Scientist: The target is a bacterial DUF4878 domain-containing protein: MRRWGGLFLLPILFVFFLNACEEEESASPGPPEKHSRVYTLNEKYIIRGVANLLKEKGYADPKVDTEKGTVETDYIPAGNVRTKVVVTVKKLNQREREVTLLITTEKKVKEGWKAIKILEKPQYDKFFDEIEMQTYRELAKGY

The starting nanobody, numbered sequentially along its chain, is: QVQLQESGGGLVQAGGSLRLSCAASGNISSDDVFGWYRQAPGKEREFVAAILVFPRGRYADSVKGRFTISRDNAKNTVYLQMNSLKPEDTAVYYCASPSDGYWGQGTQVTVSS

Folding the sequences together gives this model.
């Protein structure tokens, strides 16, 4: 059963909040930016949490590479826009893990696809919060 | 190595309150993240609350507004204040340190109608 974030019936843009989709007309051109947050949570649970969270957002079968510490999706189109998510989990030390989001949003143009920026810090912060919450749920299931 | 010991469980009537404590010992940092989890008979263990960067807590939807997690770093103790308790809150409550996977032995909370 799929749940929407409560606002929109745009089934394909699941990683982003519906507000970001509505603001695509104000999007600036440019390459995607990396955003990072440090967690004191084990990478095994973070990776499982990210994969399951992305599935809930409509990214079927995210590819997990445990050697590289990555979770990667295919592009999912929503109208003239498509989005791809790459999450990298890097062990900084025995306790800390750096989680990096690279969310690529592209707009369809005559000659293919052009990168645009439609996400701002609040949307990234919300996604990081969701990753943390999902990681706690994975911990509850056991290891 | 971290050891976790829960206390404060017991029998309480619906609408009542309990305060759970989790005493942590061993190699503990003020930056460690602690959480509460619960398991009712015949159900999977579920997330209840976690304490993030002080003083912000995270809560499962089913307990939001009724439960409050807090931490006293001087005592290395994490608390779960449980208000407006319901029979469905009946479970064994576990304290855990997520970064290292340490778990307490659990404390029984029973909420009668």
């Amino acid at each position: 059963m799929r749940r929407w974030g409560g606002l929109f019936l745009l089934p394909i843009l699941f990683v982003f909040f519906l507000n970001a989709c509505e603001e695509e007309e104000s999007a600036s051109p440019g390459p995607p930016e990396k955003h990072s947050r440090v967690y004191t949570l084990n990478e095994k649970y973070i990776i499982r949490g990210v994969a399951n969270l992305l599935k809930e957002k409509g990214y079927a079968d995210p590819k997990v590479d445990t050697e590289k510490g990555t979770v990667e999706t295919d592009y999912i189109p929503a109208g003239n826009v498509r989005t791809k998510v790459v999450v990298t989990v890097k062990k900084l030390n025995q306790r800390e893990r750096e989680v990096t989001l690279l969310i690529t949003t592209e707009k369809k143009v005559k000659e293919g696809w052009k990168a645009i920026k439609i996400l701002e810090k609040p949307q990234y912060d919300k996604f990081f919060d969701e990753i943390e919450m999902q990681t706690y749920r994975e911990l509850a299931k056991g290891y | 190595q971290v050891q976790l010991q829960e206390s404060g469980g017991g029998l309480v009537q619906a609408g009542g309150s309990l305060r759970l404590s989790c005493a942590a010992s061993g190699n503990i940092s003020s930056d460690d993240v602690f959480g509460w989890y619960r398991q009712a008979p015949g159900k999977e263990r579920e997330f209840v609350a976690a304490i993030l960067v002080f003083p912000r807590g995270r809560y499962a939807d089913s307990v939001k507004g009724r439960f409050t997690i807090s931490r006293d770093n001087a005592k290395n103790t994490v608390y779960l204040q449980m208000n407006s308790l319901k029979p469905e809150d009946t479970a064994v409550y576990y304290c855990a340190s997520p970064s290292d996977g340490y778990w307490g032995q659990g404390t029984q909370v029973t909420v009668s109608s």

Colleague: All structures and effects here are computed, and none is confirmed by experiment.

Scientist: Round 1 changes the binder's V to A at position 33 and L to F at position 52. What happens?

Colleague: V33 grazes target T40 and Y136, and L52 grazes target E132 and Y136. Predicted affinity is essentially unchanged, so the starting design stays. F52 rests against target Y39 and T40, but the added contact brings no evident benefit.

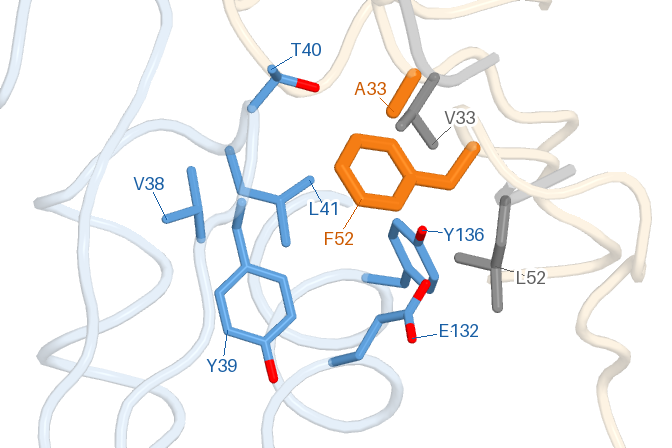
V to A at position 33 and L to F at position 52 (old side chains gray, new orange), with target Y39, T40 and Y136 (blue). Each close-up shows one of several predicted models, with close polar atoms joined by dashes; the text follows the consensus of the predictions, so the two can differ.

Scientist: What about V to F at position 33 with Y to W at position 59, where tyrosine brushes target M133?

Colleague: Predicted affinity decreases sharply, and no reliable complex emerges. Phenylalanine may crowd target T40 and Y136, though either mutation could be responsible.

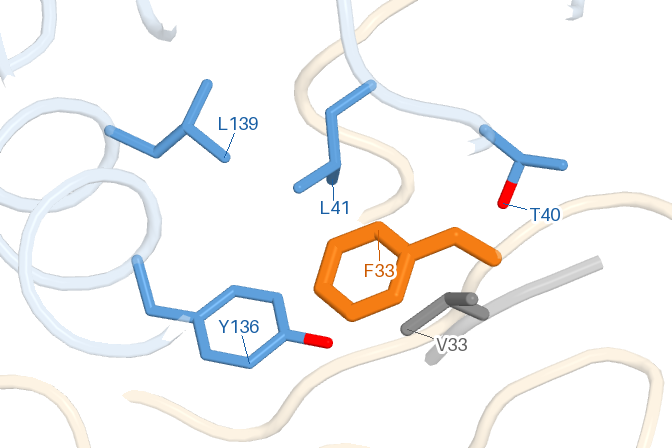
V to F at position 33, with target T40, L41 and Y136.

Scientist: And V to F at position 33 with A to D at position 50?

Colleague: A50 lies against target Y136. The predicted effect is strongly negative, with the binder's placement uncertain. Burying a charge beside that ring could be costly, as could the bulk at 33.

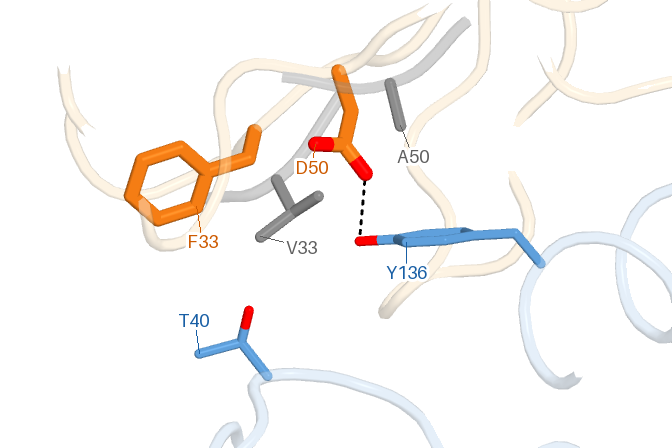
V to F at position 33 and A to D at position 50, with target T40 and Y136.

Scientist: Round 4 has D to S at position 31 and R to F at position 58.

Colleague: D31 skims target T40. R58, in CDR2, forms a salt bridge with target D129 and touches M133, though it sits near the target's like-charged R37. Predicted affinity decreases greatly, leaving no dependable pose. Losing the salt bridge is a plausible cause.

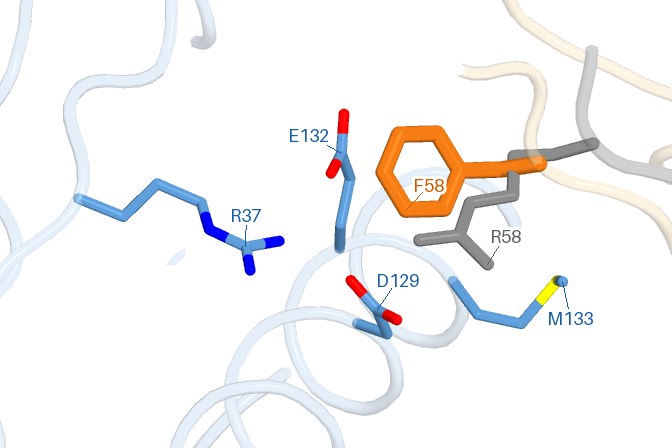
R to F at position 58, with target R37, D129 and M133.

Scientist: How about A to V at position 50, beside target Y136, and Y to N at position 59, near target M133?

Colleague: The predicted effect is heavily negative. Valine might be too large there, but without a trustworthy structure the cause stays open.

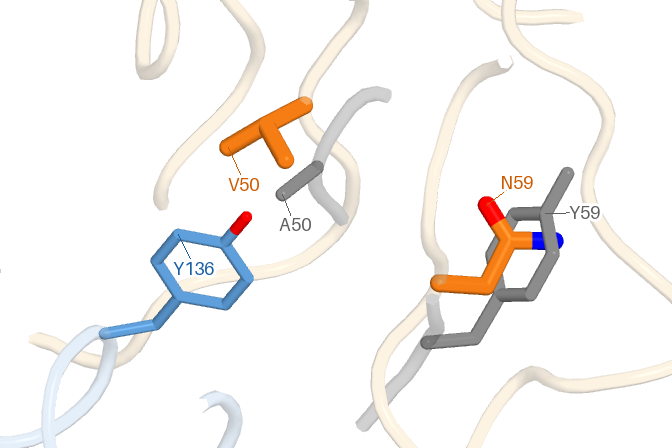
A to V at position 50 and Y to N at position 59, with target Y136.

Scientist: And R to W at position 58 alone, replacing the partner of target D129?

Colleague: Predicted affinity decreases steeply, and the binder finds no convincing position. This isolates 58, suggesting that an aromatic ring cannot substitute for a positive charge facing acidic residues.

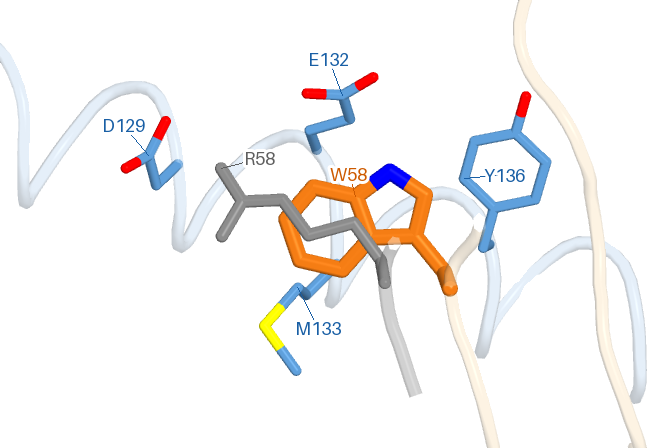
R to W at position 58, with target D129, E132 and M133.

Scientist: Round 7 pairs L to A at position 52, near target E132, with R to T at position 58, opposite target D129.

Colleague: The predicted effect is very negative, and the docking is unresolved. Short, neutral threonine cannot make the salt bridge, which may suffice to explain it.

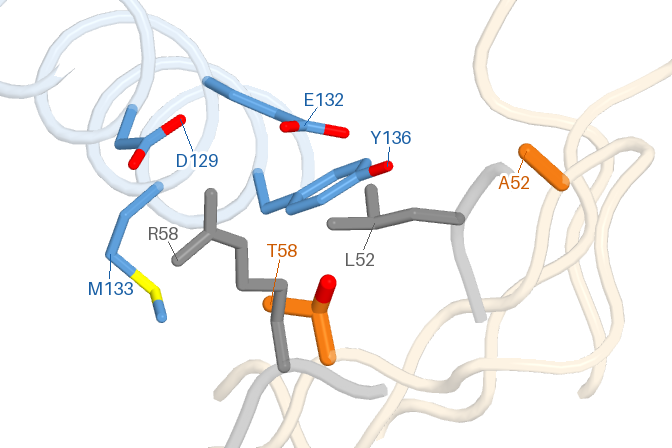
L to A at position 52 and R to T at position 58, with target D129 and E132.

Scientist: What comes of V to T at position 33 and S to M at position 99?

Colleague: V33 only grazes the target, and S99, in CDR3, lightly touches target T40, L41 and N42. Predicted affinity increases, making this the best design so far. T33 hydrogen-bonds to target T40 and nestles against L41 and Y136, while M99 meets target L41, N42 and R95. Binder S29, D31 and Y37 also gain contacts. Threonine adds a hydroxyl at valine's size, which probably suits this partly polar spot, though the mutations' contributions cannot be separated.

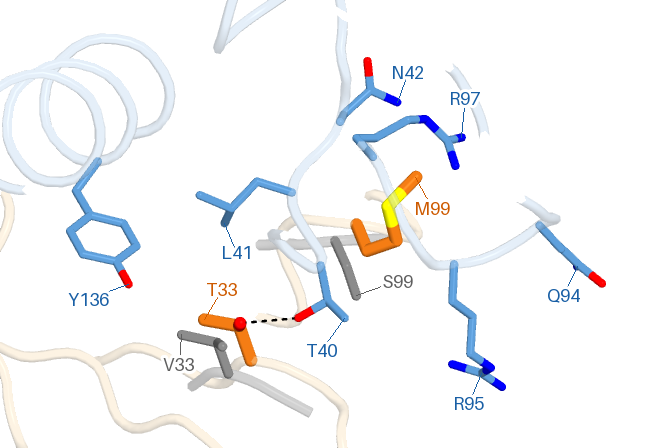
V to T at position 33 and S to M at position 99, with target T40, L41, N42 and R95.

Scientist: On that design, what about D to V at position 32 and R to K at position 58?

Colleague: D32 forms a salt bridge with target R95, and R58 now bridges target D129 and E132. There is a large decrease in predicted affinity. V32 hardly reaches R95, and K58 keeps E132 but loses D129. Either broken charge pair could matter.

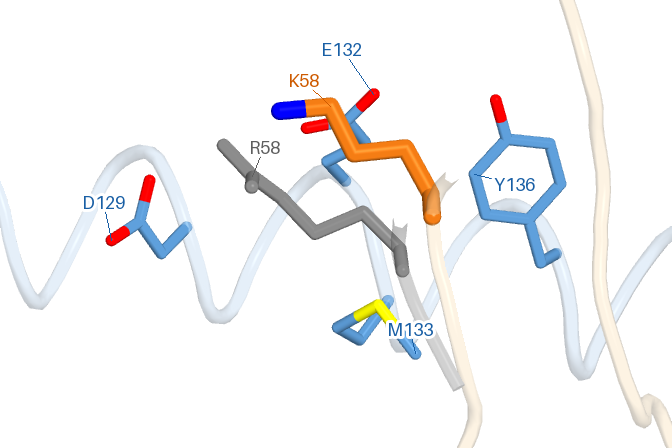
R to K at position 58, with target D129 and E132.

Scientist: Round 10 revisits R to W at position 58, with arginine now engaging both of those acids.

Colleague: The predicted effect is again strongly negative, with no credible pose. The contacts of binder T33 and M99 apparently cannot compensate.

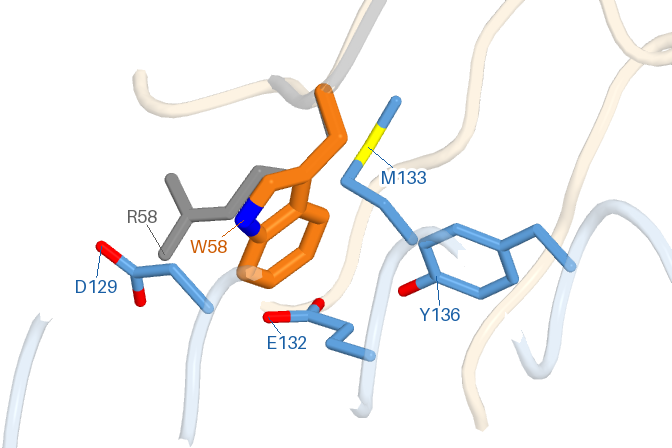
R to W at position 58, laid onto the earlier design's pose, with target D129 and E132.

Scientist: What does L to S at position 52 do?

Colleague: L52 makes only glancing contact with target T40 and E132. Predicted affinity increases, and serine is carried forward. S52 has no consistent target contact, and binder R56 now sits near like-charged target R37, so the contacts don't explain the gain.

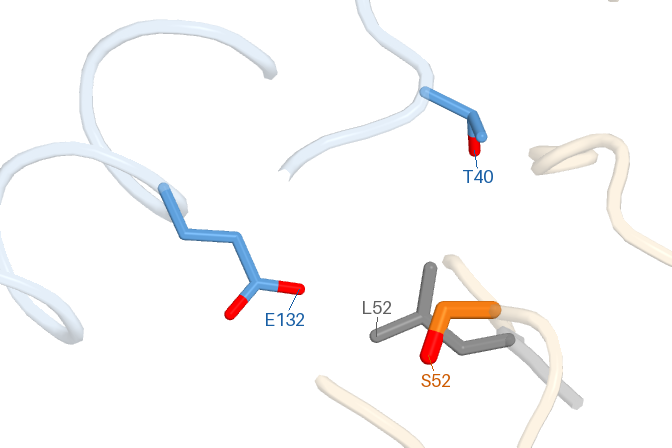
L to S at position 52, with target T40 and E132.

Scientist: Next are T to E at position 33 and A to L at position 96.

Colleague: T33 hydrogen-bonds to the side chain and backbone of target T40, while A96 just reaches target L139. Predicted affinity decreases substantially. E33 hydrogen-bonds to target T40 and Y136, and L96 meets target Y143, but the bond to T40's backbone disappears, as does binder Y37's bond to Y136's backbone. The larger residues may disturb a close fit.

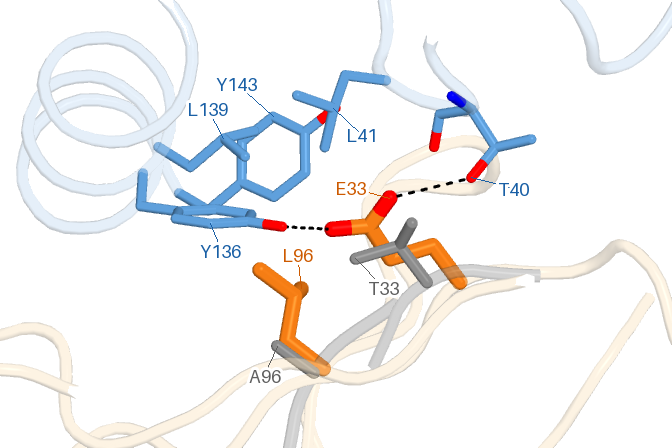
T to E at position 33 and A to L at position 96, with target T40, Y136 and Y143.

Scientist: And S to R at position 29 with M to G at position 99?

Colleague: S29 leans on target R95, and M99 covers target T40, L41, N42, R95 and R97. The predicted effect is negative. R29 puts a positive charge beside R95, and G99 gives up most of the packing. Both could hurt.

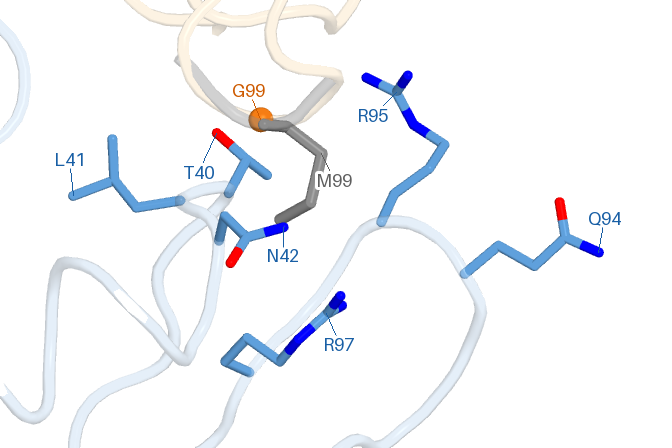
M to G at position 99, with target T40, L41, N42 and R95.

Scientist: Round 14 brings P to L at position 98 and M to A at position 99.

Colleague: P98 sits against target L41 and L139, next to M99's loop contacts. The predicted effect is positive, giving a new best design so far. L98 keeps those partners, adds target Y136 and makes a backbone-to-backbone hydrogen bond with target N42. A99 still touches target T40, L41 and R95, and binder D100 gains target Q94 and R95. Leucine offers a backbone NH that proline lacks, which may help, although neither mutation is tested alone.

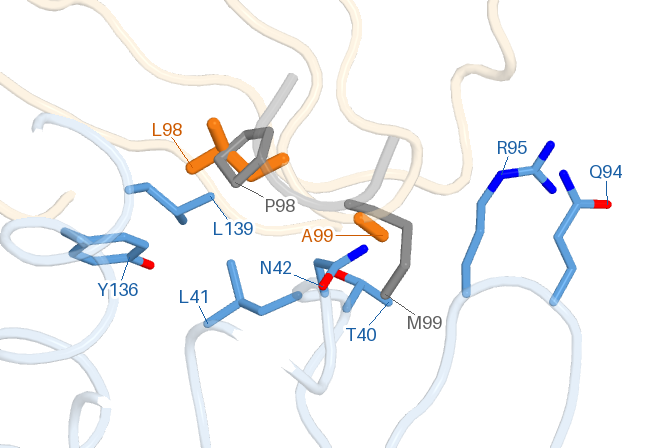
P to L at position 98 and M to A at position 99, with target L41, N42, Y136 and L139.

Scientist: From there, what about R to L at position 58?

Colleague: R58 bridges target D129 and E132 and lies along M133 and Y136. Predicted affinity decreases. Leucine preserves the packing without the salt bridges, suggesting that hydrophobic contact only partly replaces arginine.

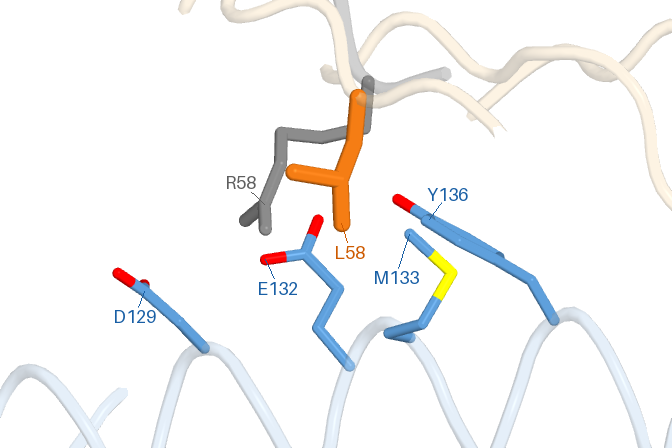
R to L at position 58, with target D129, E132, M133 and Y136.

Scientist: And S to R at position 29 with A to G at position 99?

Colleague: S29 now hydrogen-bonds to target R95, which A99 touches along with target T40 and L41. The predicted effect is negative. Binder D31 gains a salt bridge with R95, but R29 brings a like charge close and G99 makes only faint contact. Repulsion, lost packing or a floppier loop could be responsible.

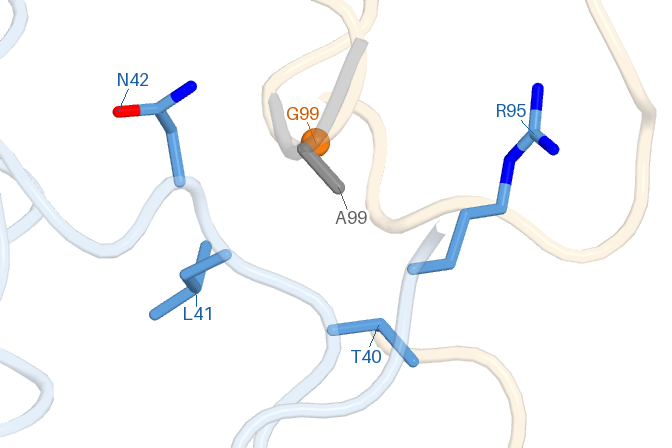
A to G at position 99, with target T40, L41 and R95.

Scientist: Which design is best overall?

Colleague: The one from round 14, carrying T33, S52, L98 and A99. Its predicted affinity is far above the starting design's, with a confidently modelled interface: QVQLQESGGGLVQAGGSLRLSCAASGNISSDDTFGWYRQAPGKEREFVAAISVFPRGRYADSVKGRFTISRDNAKNTVYLQMNSLKPEDTAVYYCASLADGYWGQGTQVTVSS

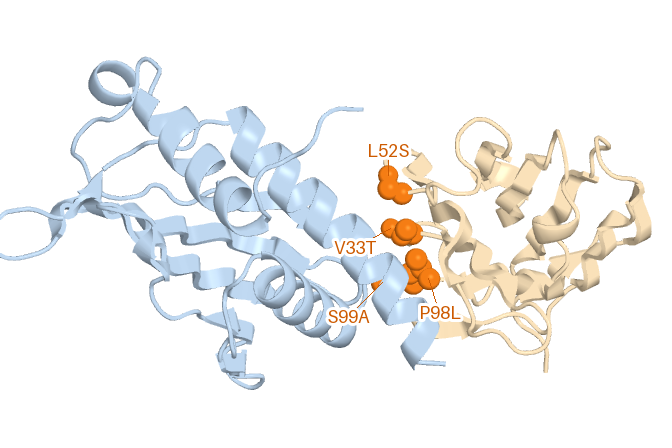
The final complex, with the target pale blue, the binder pale orange and side chains changed from the start as orange spheres.

Scientist: So what does this target want from a binder?

Colleague: The predictions most clearly favor arginine at binder position 58, pairing with D129 and E132 on the target's helix. Binder Y37, F47, A50 and L98 supply aromatic and aliphatic cover for that helix's M133, Y136 and L139.

Against the target's T40 to N42 loop, they favor a small hydrogen-bonding threonine at binder 33, leucine with its available backbone at 98, and some side chain at 99, where alanine suffices. Target R95 suits polar or acidic neighbors such as binder S29, D32 and D100. Serine is preferred to leucine at binder 52, for unclear reasons.

The predictions argue against replacing binder R58. Less firmly, since these mutations come in pairs, they discourage bulk or negative charge at 33 and 50, valine at 32, arginine at 29 and glycine at 99.